# Antibody substitutions against Caldivirga signal recognition particle 19 kDa protein

The target is the signal recognition particle 19 kDa protein from Caldivirga.

Target sequence: MGKKDYWVVWRINIDSTVSRSNGRVVPRQLAVDKPTLEEIAKAASMLGLKYEAHPEKKHPRHWFEEDYVGCIYVYKVDDYSRRSLIKKLAQIVKSSRRGG

Starting Fv, with heavy (HC) and light (LC) chains each numbered sequentially: VH: EVQLQQSGPELVQPGASVKISCKTSGYTISDLAFHWVKQSHGKSLEWIGGIYPVFGKISYKQSFKDKATLTVDKSSSTAYMELNSLTSEDSAVYYCATFGPGYWGQGTLVTVSA VL: DILLTQSPAILSVSPGERVSFSCRASQSVRKFLHWFQQRINGSPRLLIEYATKLQSGIPSRFSGSGSGTDFTLTINSVESEDIADYYCQQDYKDPITFGSGTKLEIK

Here is the predicted structure of the unmutated complex.
């Protein structure tokens, strides 16, 4: 039928303490040590993205692990990939910690 | 805390153009999305458009597509809106905003008089 | 374009009363409905985002409810500082649109 209008971005997708095999999708140097979902949601807001926060949703491959919970649904932007979006979110969260 | 400082009021003649600035402070974030809103005297808020530097995207309400031009200078964290071919219908207060964090500038009064 | 209809245009209440503002969308906006306060000579101020999320620094007497097409902003016990215009805004679909506003007056 229709594709989902959003991408799922997991907190662990940008977590420097998480391996790529366990769900990190950015290079470690772009990642952030134990990012909060609130930090990621604020980054999405700054970019003007539409999002829904889901702090209790569990990552399908790691549903037993508390450190592996939390995602946001980010509504898709034309001509922009999920991977590029996650990299930008990570950059903003990292920058916010230094500028904060 | 983000603060948005807009340029001062403008008194201009019909047919002229005006360029309003919106400088951010408190955070140095070059990729912040900006929105512009018109409020005519005694009337509701009307979205003009938004600029999304990260995505290289500018979105305009159709009625403003030929009236407004949005730009951003990332190095100074300043957003701009240029309004062209001004008429009395363009007299209003214009706001810049970052809807996501919810911050708004103080507004810029534009008065178009013959 | 998604039309947001706010009613009533004016609410006149006594201090301490509970007041509710209505916003109805012409089509579903899911939870992408936000509430702003604008005091006389002031800029809009975000109160509630995503229908129900109270913004930091906003008094707890403010709350929001609803989803889809019917939304409500509530002030549990109105104070004199709440004299303002209140707007709903959707950003589910472009163009972003605002309601026409409801003016709150205190008797």
């Amino acid at each position: 039928m229709g594709k989902k209008d959003y991408w799922v971005v997991w907190r662990i997708n940008i977590d420097s303490t998480v391996s790529r095999s366990n769900g990190r999708v950015v290079p470690r140097q772009l990642a952030v040590d134990k990012p909060t979902l609130e930090e990621i949601a604020k980054a999405a807001s700054m970019l003007g993205l539409k999002y829904e926060a889901h702090p209790e949703k569990k990552h399908p491959r790691h549903w037993f692990e508390e450190d592996y919970v939390g995602c946001i649904y980010v509504y898709k932007v034309d001509d922009y990939s999920r991977r590029s979006l996650i990299k930008k979110l990570a950059q903003i969260v990292k920058s916010s910690r230094r500028g904060g | 805390e983000v603060q948005l400082q807009q340029s001062g009021p403008e008194l201009v003649q019909p047919g002229a153009s005006v360029k309003i600035s919106c400088k951010t402070s408190g955070y140095t974030i070059s990729d912040l999305a900006f929105h512009w809103v018109k409020q005519s005297h005694g009337k509701s808020l009307e979205w003009i458009g938004g600029i999304y530097p990260v995505f290289g995207k500018i979105s305009y309400k159709q009625s403003f597509k030929d009236k407004a031009t949005l730009t951003v200078d990332k190095s100074s964290s300043t957003a701009y809106m240029e309004l062209n071919s001004l008429t009395s219908e363009d007299s209003a207060v214009y706001y810049c905003a970052t809807f996501g964090p919810g911050y708004w500038g103080q507004g810029t009064l534009v008065t178009v008089s013959a | 374009d998604i039309l947001l209809t706010q009613s009533p245009a004016i609410l006149s209440v006594s201090p301490g009363e509970r007041v509710s503002f209505s916003c109805r969308a012409s089509q579903s906006v899911r939870k992408f409905l936000h509430w702003f306060q604008q005091r006389i000579n002031g800029s809009p101020r975000l109160l509630i985002e995503y229908a129900t999320k109270l913004q930091s620094g906003i008094p707890s007497r403010f709350s929001g409810s609803g989803s889809g097409t019917d939304f409500t902003l509530t002030i549990n016990s109105v104070e004199s500082e709440d004299i303002a215009d209140y707007y709903c805004q959707q950003d589910y679909k472009d163009p972003i649109t605002f309601g026409s506003g409801t003016k709150l007056e205190i008797k």

All structures and binding effects here are model predictions, not experimental findings.

## HC leucine 32 to alanine, HC glycine 100 to aspartate, LC tyrosine 50 to methionine

HC Leu32 (CDR-H1) rests on the target's helical Met46, HC Gly100 (CDR-H3) grazes target Ser45, and LC Tyr50 (CDR-L2) lies against target Tyr51 on a strand.

Predicted affinity falls sharply from the starting design. The mutant cannot be placed reliably. Shrinking the leucine and removing the ring may both cost packing.

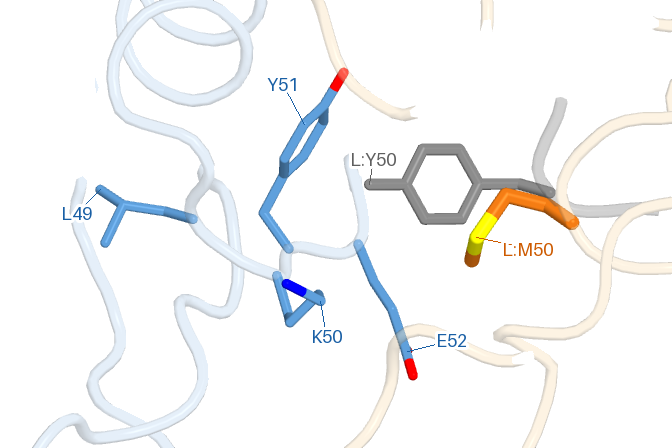
LC tyrosine 50 to methionine near Lys50, Tyr51 and Glu52, with the old side chain gray, the new orange and target residues blue. Here and below, any dashes link polar atoms that lie close in one sampled model; the description keeps to bonds found in a majority of the models.

## LC arginine 30 to lysine, LC tyrosine 92 to aspartate

LC Arg30 (CDR-L1) hydrogen-bonds to target Tyr75, while LC Tyr92 (CDR-L3) just reaches target Lys50.

This mutant is superior by the score and becomes the incumbent. LC Lys30 holds no steady contact, but LC Asp92 makes a backbone hydrogen bond to target Lys50. A negative charge near that lysine may also help.

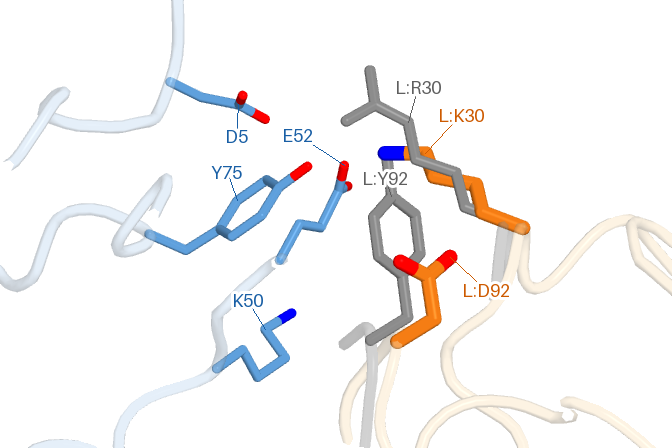
LC arginine 30 to lysine and tyrosine 92 to aspartate, with target Lys50 and Tyr75.

## HC tyrosine 27 to isoleucine, HC phenylalanine 55 to leucine, LC tyrosine 50 to valine

HC Tyr27 (CDR-H1) hydrogen-bonds to target Ser96. HC Phe55 (CDR-H2) covers target Leu47, Leu49, Val77 and Tyr80. LC Tyr50 meets target Tyr51 and bonds to its backbone.

The result is a large predicted loss, with no dependable binding arrangement. Three rings go at once, and the aliphatic replacements probably cover less while offering no hydroxyl.

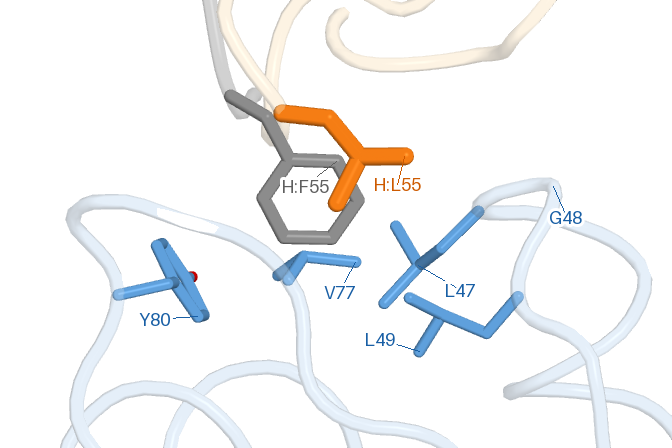
HC phenylalanine 55 to leucine among target Leu47, Leu49, Val77 and Tyr80.

## HC phenylalanine 55 to leucine, HC phenylalanine 99 to threonine, HC glycine 100 to proline

HC Phe55 occupies that same hydrophobic patch. In CDR-H3, HC Phe99 has no lasting target contact and HC Gly100 skims target Ser45.

By the score, the mutant is far inferior to the incumbent. HC Thr99 brushes the target and HC Pro100 meets target Ser45, but HC Leu55 loses target Leu47 and Tyr80. Leucine may underfill the patch, and proline may constrain the loop.

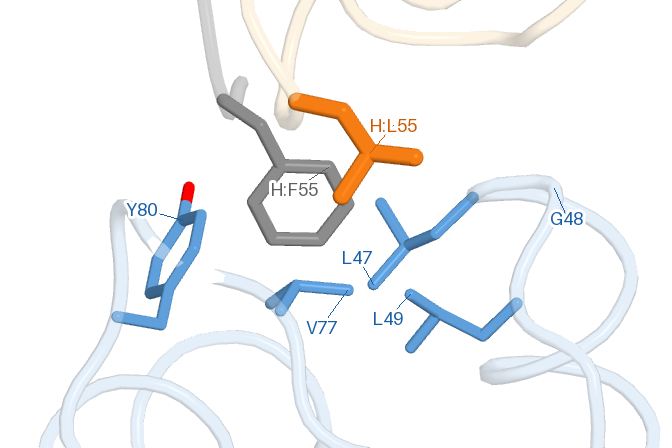
HC phenylalanine 55 to leucine beside target Leu47, Leu49, Val77 and Tyr80.

## HC aspartate 31 to asparagine, HC glycine 100 to asparagine, HC proline 101 to phenylalanine

HC Asp31 (CDR-H1) forms a salt bridge with target Lys88. HC Gly100 grazes target Ser45, and HC Pro101 sits against target Ser45 and Met46.

Predicted affinity rises, and all three substitutions carry forward. The salt bridge disappears and HC Phe101 finds no stable contact. HC Asn100, however, lies against target Ser45 and Gly48 and hydrogen-bonds to the backbones of target Ser45 and Leu49. Engaging the end of the helix plausibly outweighs the losses.

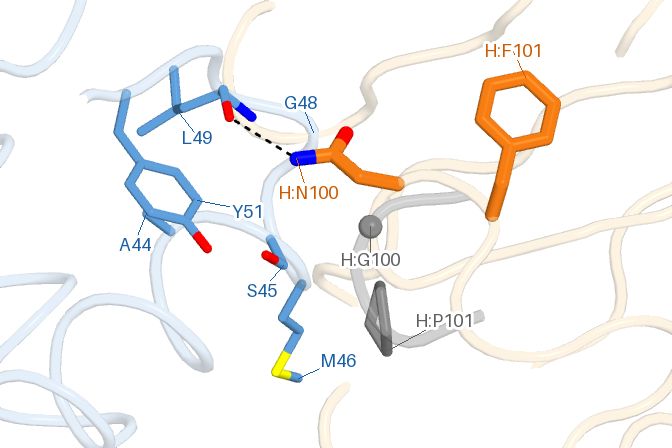
HC glycine 100 to asparagine and proline 101 to phenylalanine, near target Ser45, Met46, Gly48 and Leu49.

## HC phenylalanine 99 to glycine, LC aspartate 92 to tyrosine

HC Phe99 now leans on target Lys42, Ser45 and Met46. LC Asp92 has its backbone bond to target Lys50.

The pair brings a predicted loss. HC Gly99 scarcely reaches the helix, a likely cost that a renewed bond from HC Tyr27 to target Ser96 does not offset. LC Tyr92 keeps the backbone bond, so that bond does not require aspartate.

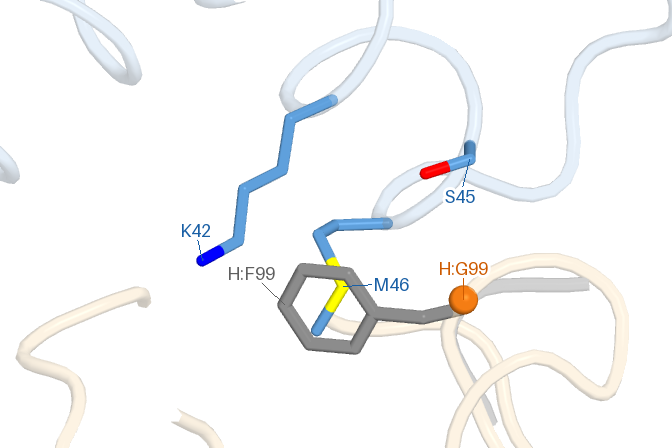
HC phenylalanine 99 to glycine beside target Lys42, Ser45 and Met46.

## HC valine 54 to isoleucine, LC tyrosine 50 to glutamate

HC Val54 (CDR-H2) contacts target Leu47 and Tyr80, and LC Tyr50 holds target Tyr51.

Predicted affinity falls steeply, and the model settles on no trustworthy complex. Isoleucine could crowd its site, while glutamate puts a charge where a ring was packed.

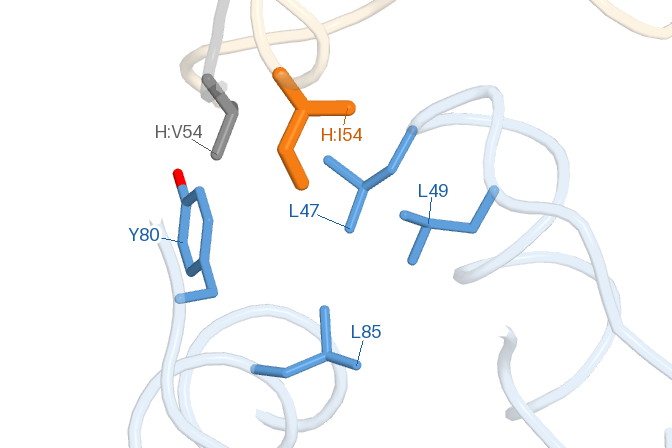
HC valine 54 to isoleucine near target Leu47 and Tyr80.

## LC lysine 30 to arginine, LC aspartate 92 to tyrosine

LC Lys30 has no consistent partner, and LC Asp92 bonds to target Lys50. These substitutions restore the starting LC.

The mutant is much inferior by the score and has no reliable placement. Losing the acid near target Lys50 may matter, but the contacts do not explain so large a drop.

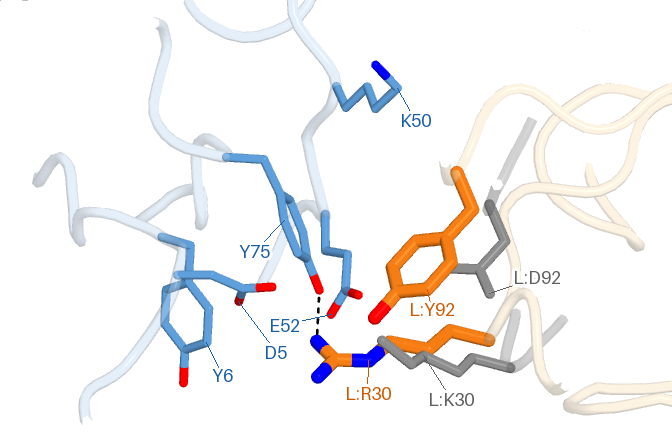
LC lysine 30 to arginine and aspartate 92 to tyrosine, with target Asp5, Lys50 and Tyr75.

## HC asparagine 31 to phenylalanine, HC phenylalanine 99 to threonine, HC asparagine 100 to leucine

HC Asn31 lightly touches target Met46, Leu47 and Lys88. HC Phe99 lies along the helix, and HC Asn100 bonds to the backbones of target Ser45 and Leu49.

A large predicted loss follows, leaving the binding geometry uncertain. A bulky ring at HC 31 may not fit, though the three effects cannot be separated.

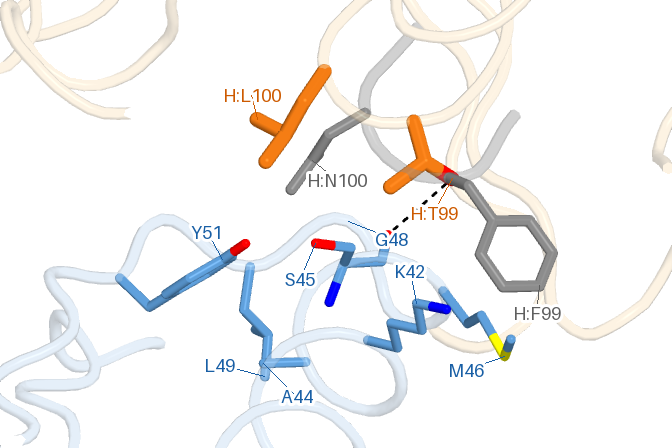
HC asparagine 100 to leucine and phenylalanine 99 to threonine, near target Lys42, Ser45, Met46 and Leu49.

## HC leucine 32 to aspartate, LC aspartate 91 to glutamate

HC Leu32 rests on target Met46, and LC Asp91 (CDR-L3) makes marginal contact with target Lys50.

Against the incumbent, predicted affinity falls a long way. No convincing complex emerges. A carboxylate pressed against methionine would give up water without gaining a partner, a plausible cause.

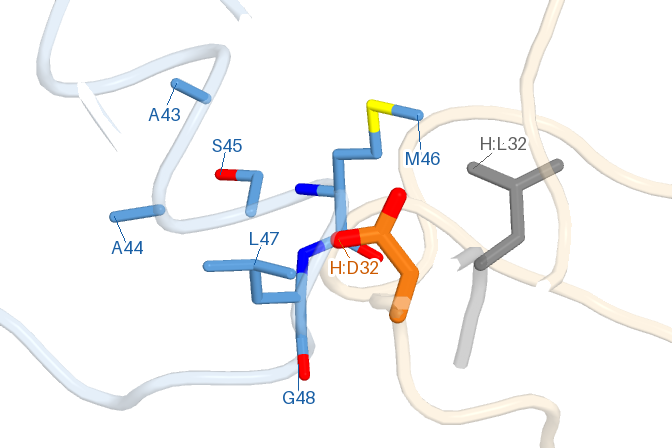
HC leucine 32 to aspartate, overlaid on the incumbent's pose near target Met46 and Leu47.

## HC valine 54 to alanine, LC lysine 30 to arginine, LC aspartate 91 to serine

HC Val54 touches target Leu47 and Tyr80, LC Lys30 has no steady partner, and LC Asp91 skims target Lys50.

A predicted gain makes this mutant the incumbent. HC Ala54 forms a backbone hydrogen bond to target Lys88, and HC Phe55 adds target Leu85 and Lys88, perhaps because its smaller neighbor lets the loop settle closer. LC Arg30 makes a salt bridge with target Asp5, though it also nears the positive target Lys50. LC Ser91 still only skims that lysine.

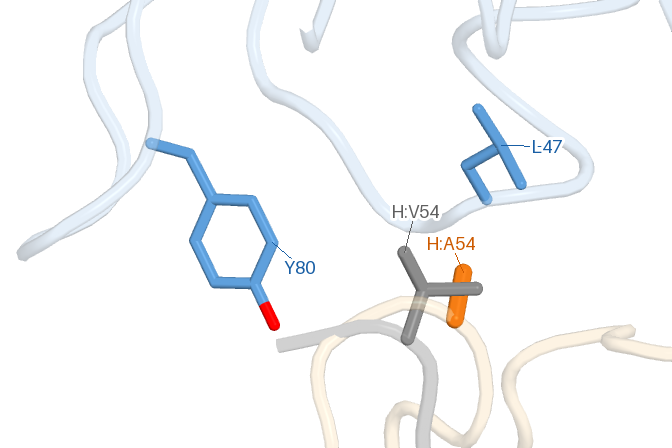
HC valine 54 to alanine beside target Leu47 and Tyr80.

## HC phenylalanine 99 to threonine, HC asparagine 100 to leucine

HC Phe99 contacts target Lys42, Ser45 and Met46. HC Asn100 meets target Ser45 and Gly48 and bonds to the target's Leu49 backbone.

Predicted affinity rises, so both substitutions are kept. HC Thr99 retains target Ser45 and Met46, while HC Leu100 spans target Ser45, Gly48, Leu49 and Lys50. HC Ile29, Ala33 and Tyr52 also gain packing, which seemingly outweighs several lost hydrogen bonds. This pair fared badly alongside HC Phe31, casting suspicion on that ring, although the background has since changed.

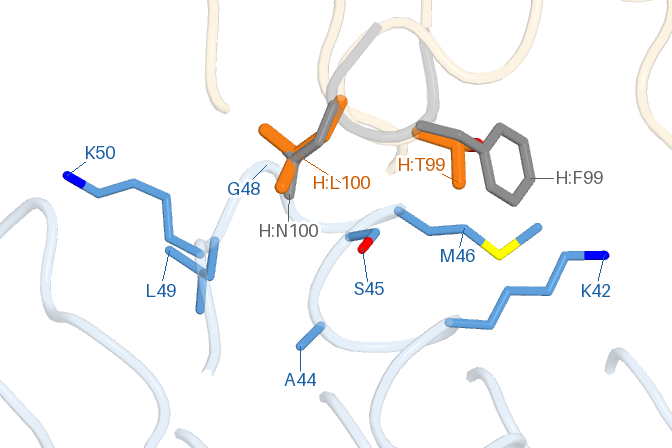
HC asparagine 100 to leucine and phenylalanine 99 to threonine, with target Ser45, Met46, Gly48, Leu49 and Lys50.

## HC leucine 100 to alanine, LC tyrosine 50 to glutamate

HC Leu100 covers the target's helix end and following loop. LC Tyr50 lies against target Tyr51 and bonds to its backbone.

The score rates this mutant far inferior. HC Ala100 only grazes target Ser45, LC Glu50 hardly reaches target Tyr51, and CDR-H2 loses contacts with target Val77. Two anchors appear to weaken together.

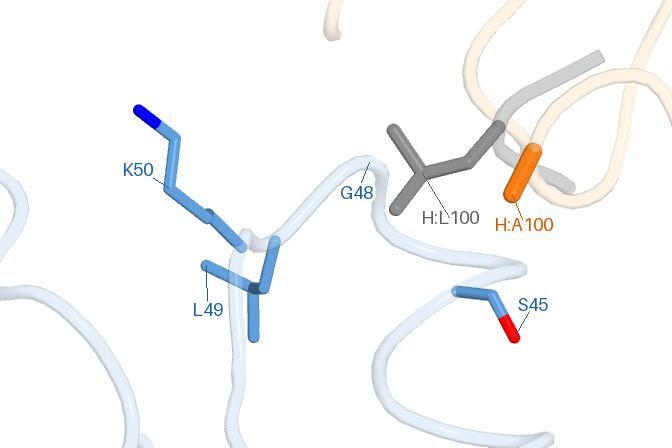
HC leucine 100 to alanine near target Ser45, Gly48, Leu49 and Lys50.

## HC threonine 99 to valine, HC leucine 100 to serine, LC tyrosine 50 to methionine

HC Thr99 sits on target Ser45 and Met46, HC Leu100 stretches from target Ser45 to Lys50, and LC Tyr50 holds target Tyr51.

Here predicted affinity falls. HC Val99 preserves threonine's contacts, but HC Ser100 offers just a hydrogen bond to target Ser45, and LC Met50 merely brushes the strand. A new salt bridge from LC Asp92 to target Lys50 apparently cannot replace the lost packing.

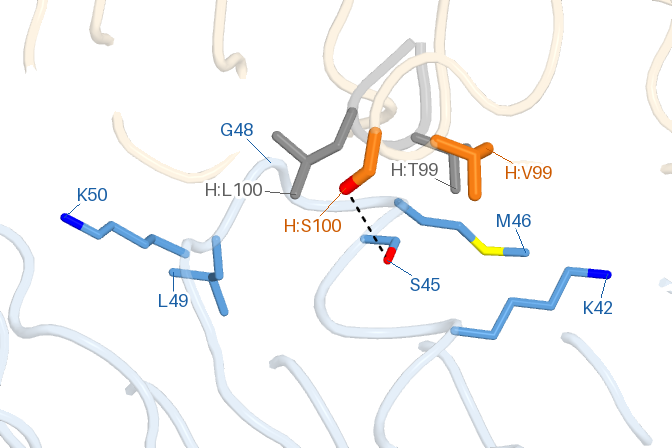
HC leucine 100 to serine and threonine 99 to valine, near target Ser45, Met46, Gly48 and Lys50.

## HC isoleucine 29 to valine, HC alanine 54 to tryptophan, LC phenylalanine 32 to glutamine

HC Ile29 (CDR-H1) contacts target Met46 and Ile92, HC Ala54 abuts target Lys88, and LC Phe32 (CDR-L1) lies against target Lys50 and Tyr75.

The predicted loss is large, and the mutant's position is unresolved. Tryptophan may be too bulky, while the other substitutions remove nonpolar surface.

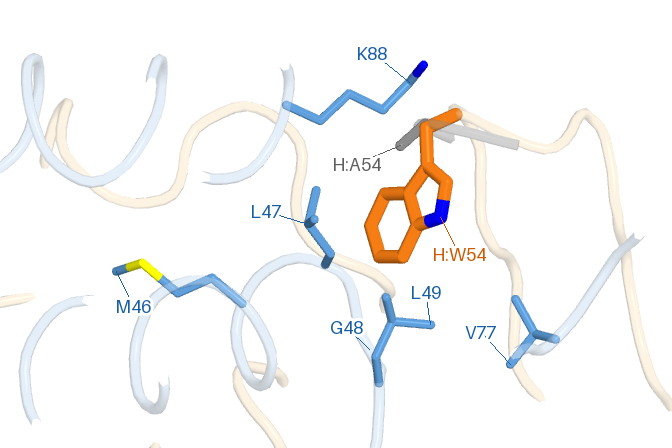
HC alanine 54 to tryptophan, overlaid on the incumbent's pose near target Leu47, Val77 and Lys88.

## What this target wants

The best design is the mutant that adds HC Thr99 and Leu100 to the earlier gains. It also differs from the start by HC Asn31, Ala54 and Phe101 and LC Ser91 and Asp92. It is far superior to the start by the score, with a confidently predicted interface.

Final Fv: VH: EVQLQQSGPELVQPGASVKISCKTSGYTISNLAFHWVKQSHGKSLEWIGGIYPAFGKISYKQSFKDKATLTVDKSSSTAYMELNSLTSEDSAVYYCATTLFGYWGQGTLVTVSA VL: DILLTQSPAILSVSPGERVSFSCRASQSVRKFLHWFQQRINGSPRLLIEYATKLQSGIPSRFSGSGSGTDFTLTINSVESEDIADYYCQQSDKDPITFGSGTKLEIK

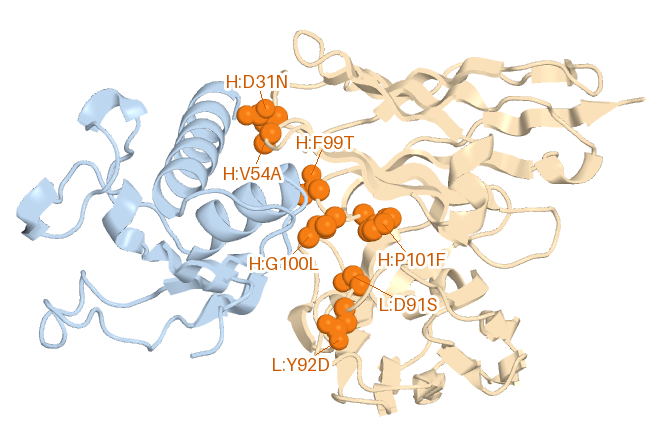
The final complex, with the target pale blue, the binder pale orange and side chains that differ from the start as orange spheres.

The predictions favor nonpolar coverage of the target's helix end and adjoining loop. HC Ile29 and Leu32 surround target Met46, which also shares a backbone hydrogen bond with HC Ala33. HC 100 does best with leucine reaching toward target Lys50, though asparagine can work through hydrogen bonds. At HC 99, a modest side chain such as threonine suffices.

They also favor rings: HC Phe55 on the target's Leu47, Leu49, Val77 and Tyr80 patch, LC Tyr50 on target Tyr51, and LC Phe32 against target Lys50 and Tyr75. Alanine suits HC 54, and aspartate suits LC 92 near target Lys50.

The substitutions to avoid, by these predictions, replace those rings, add bulk at HC 31 or 54, shrink or charge HC Leu32, shorten HC Leu100, or put glycine at HC 99. Every mutant combines substitutions, so these single-position preferences remain inferences.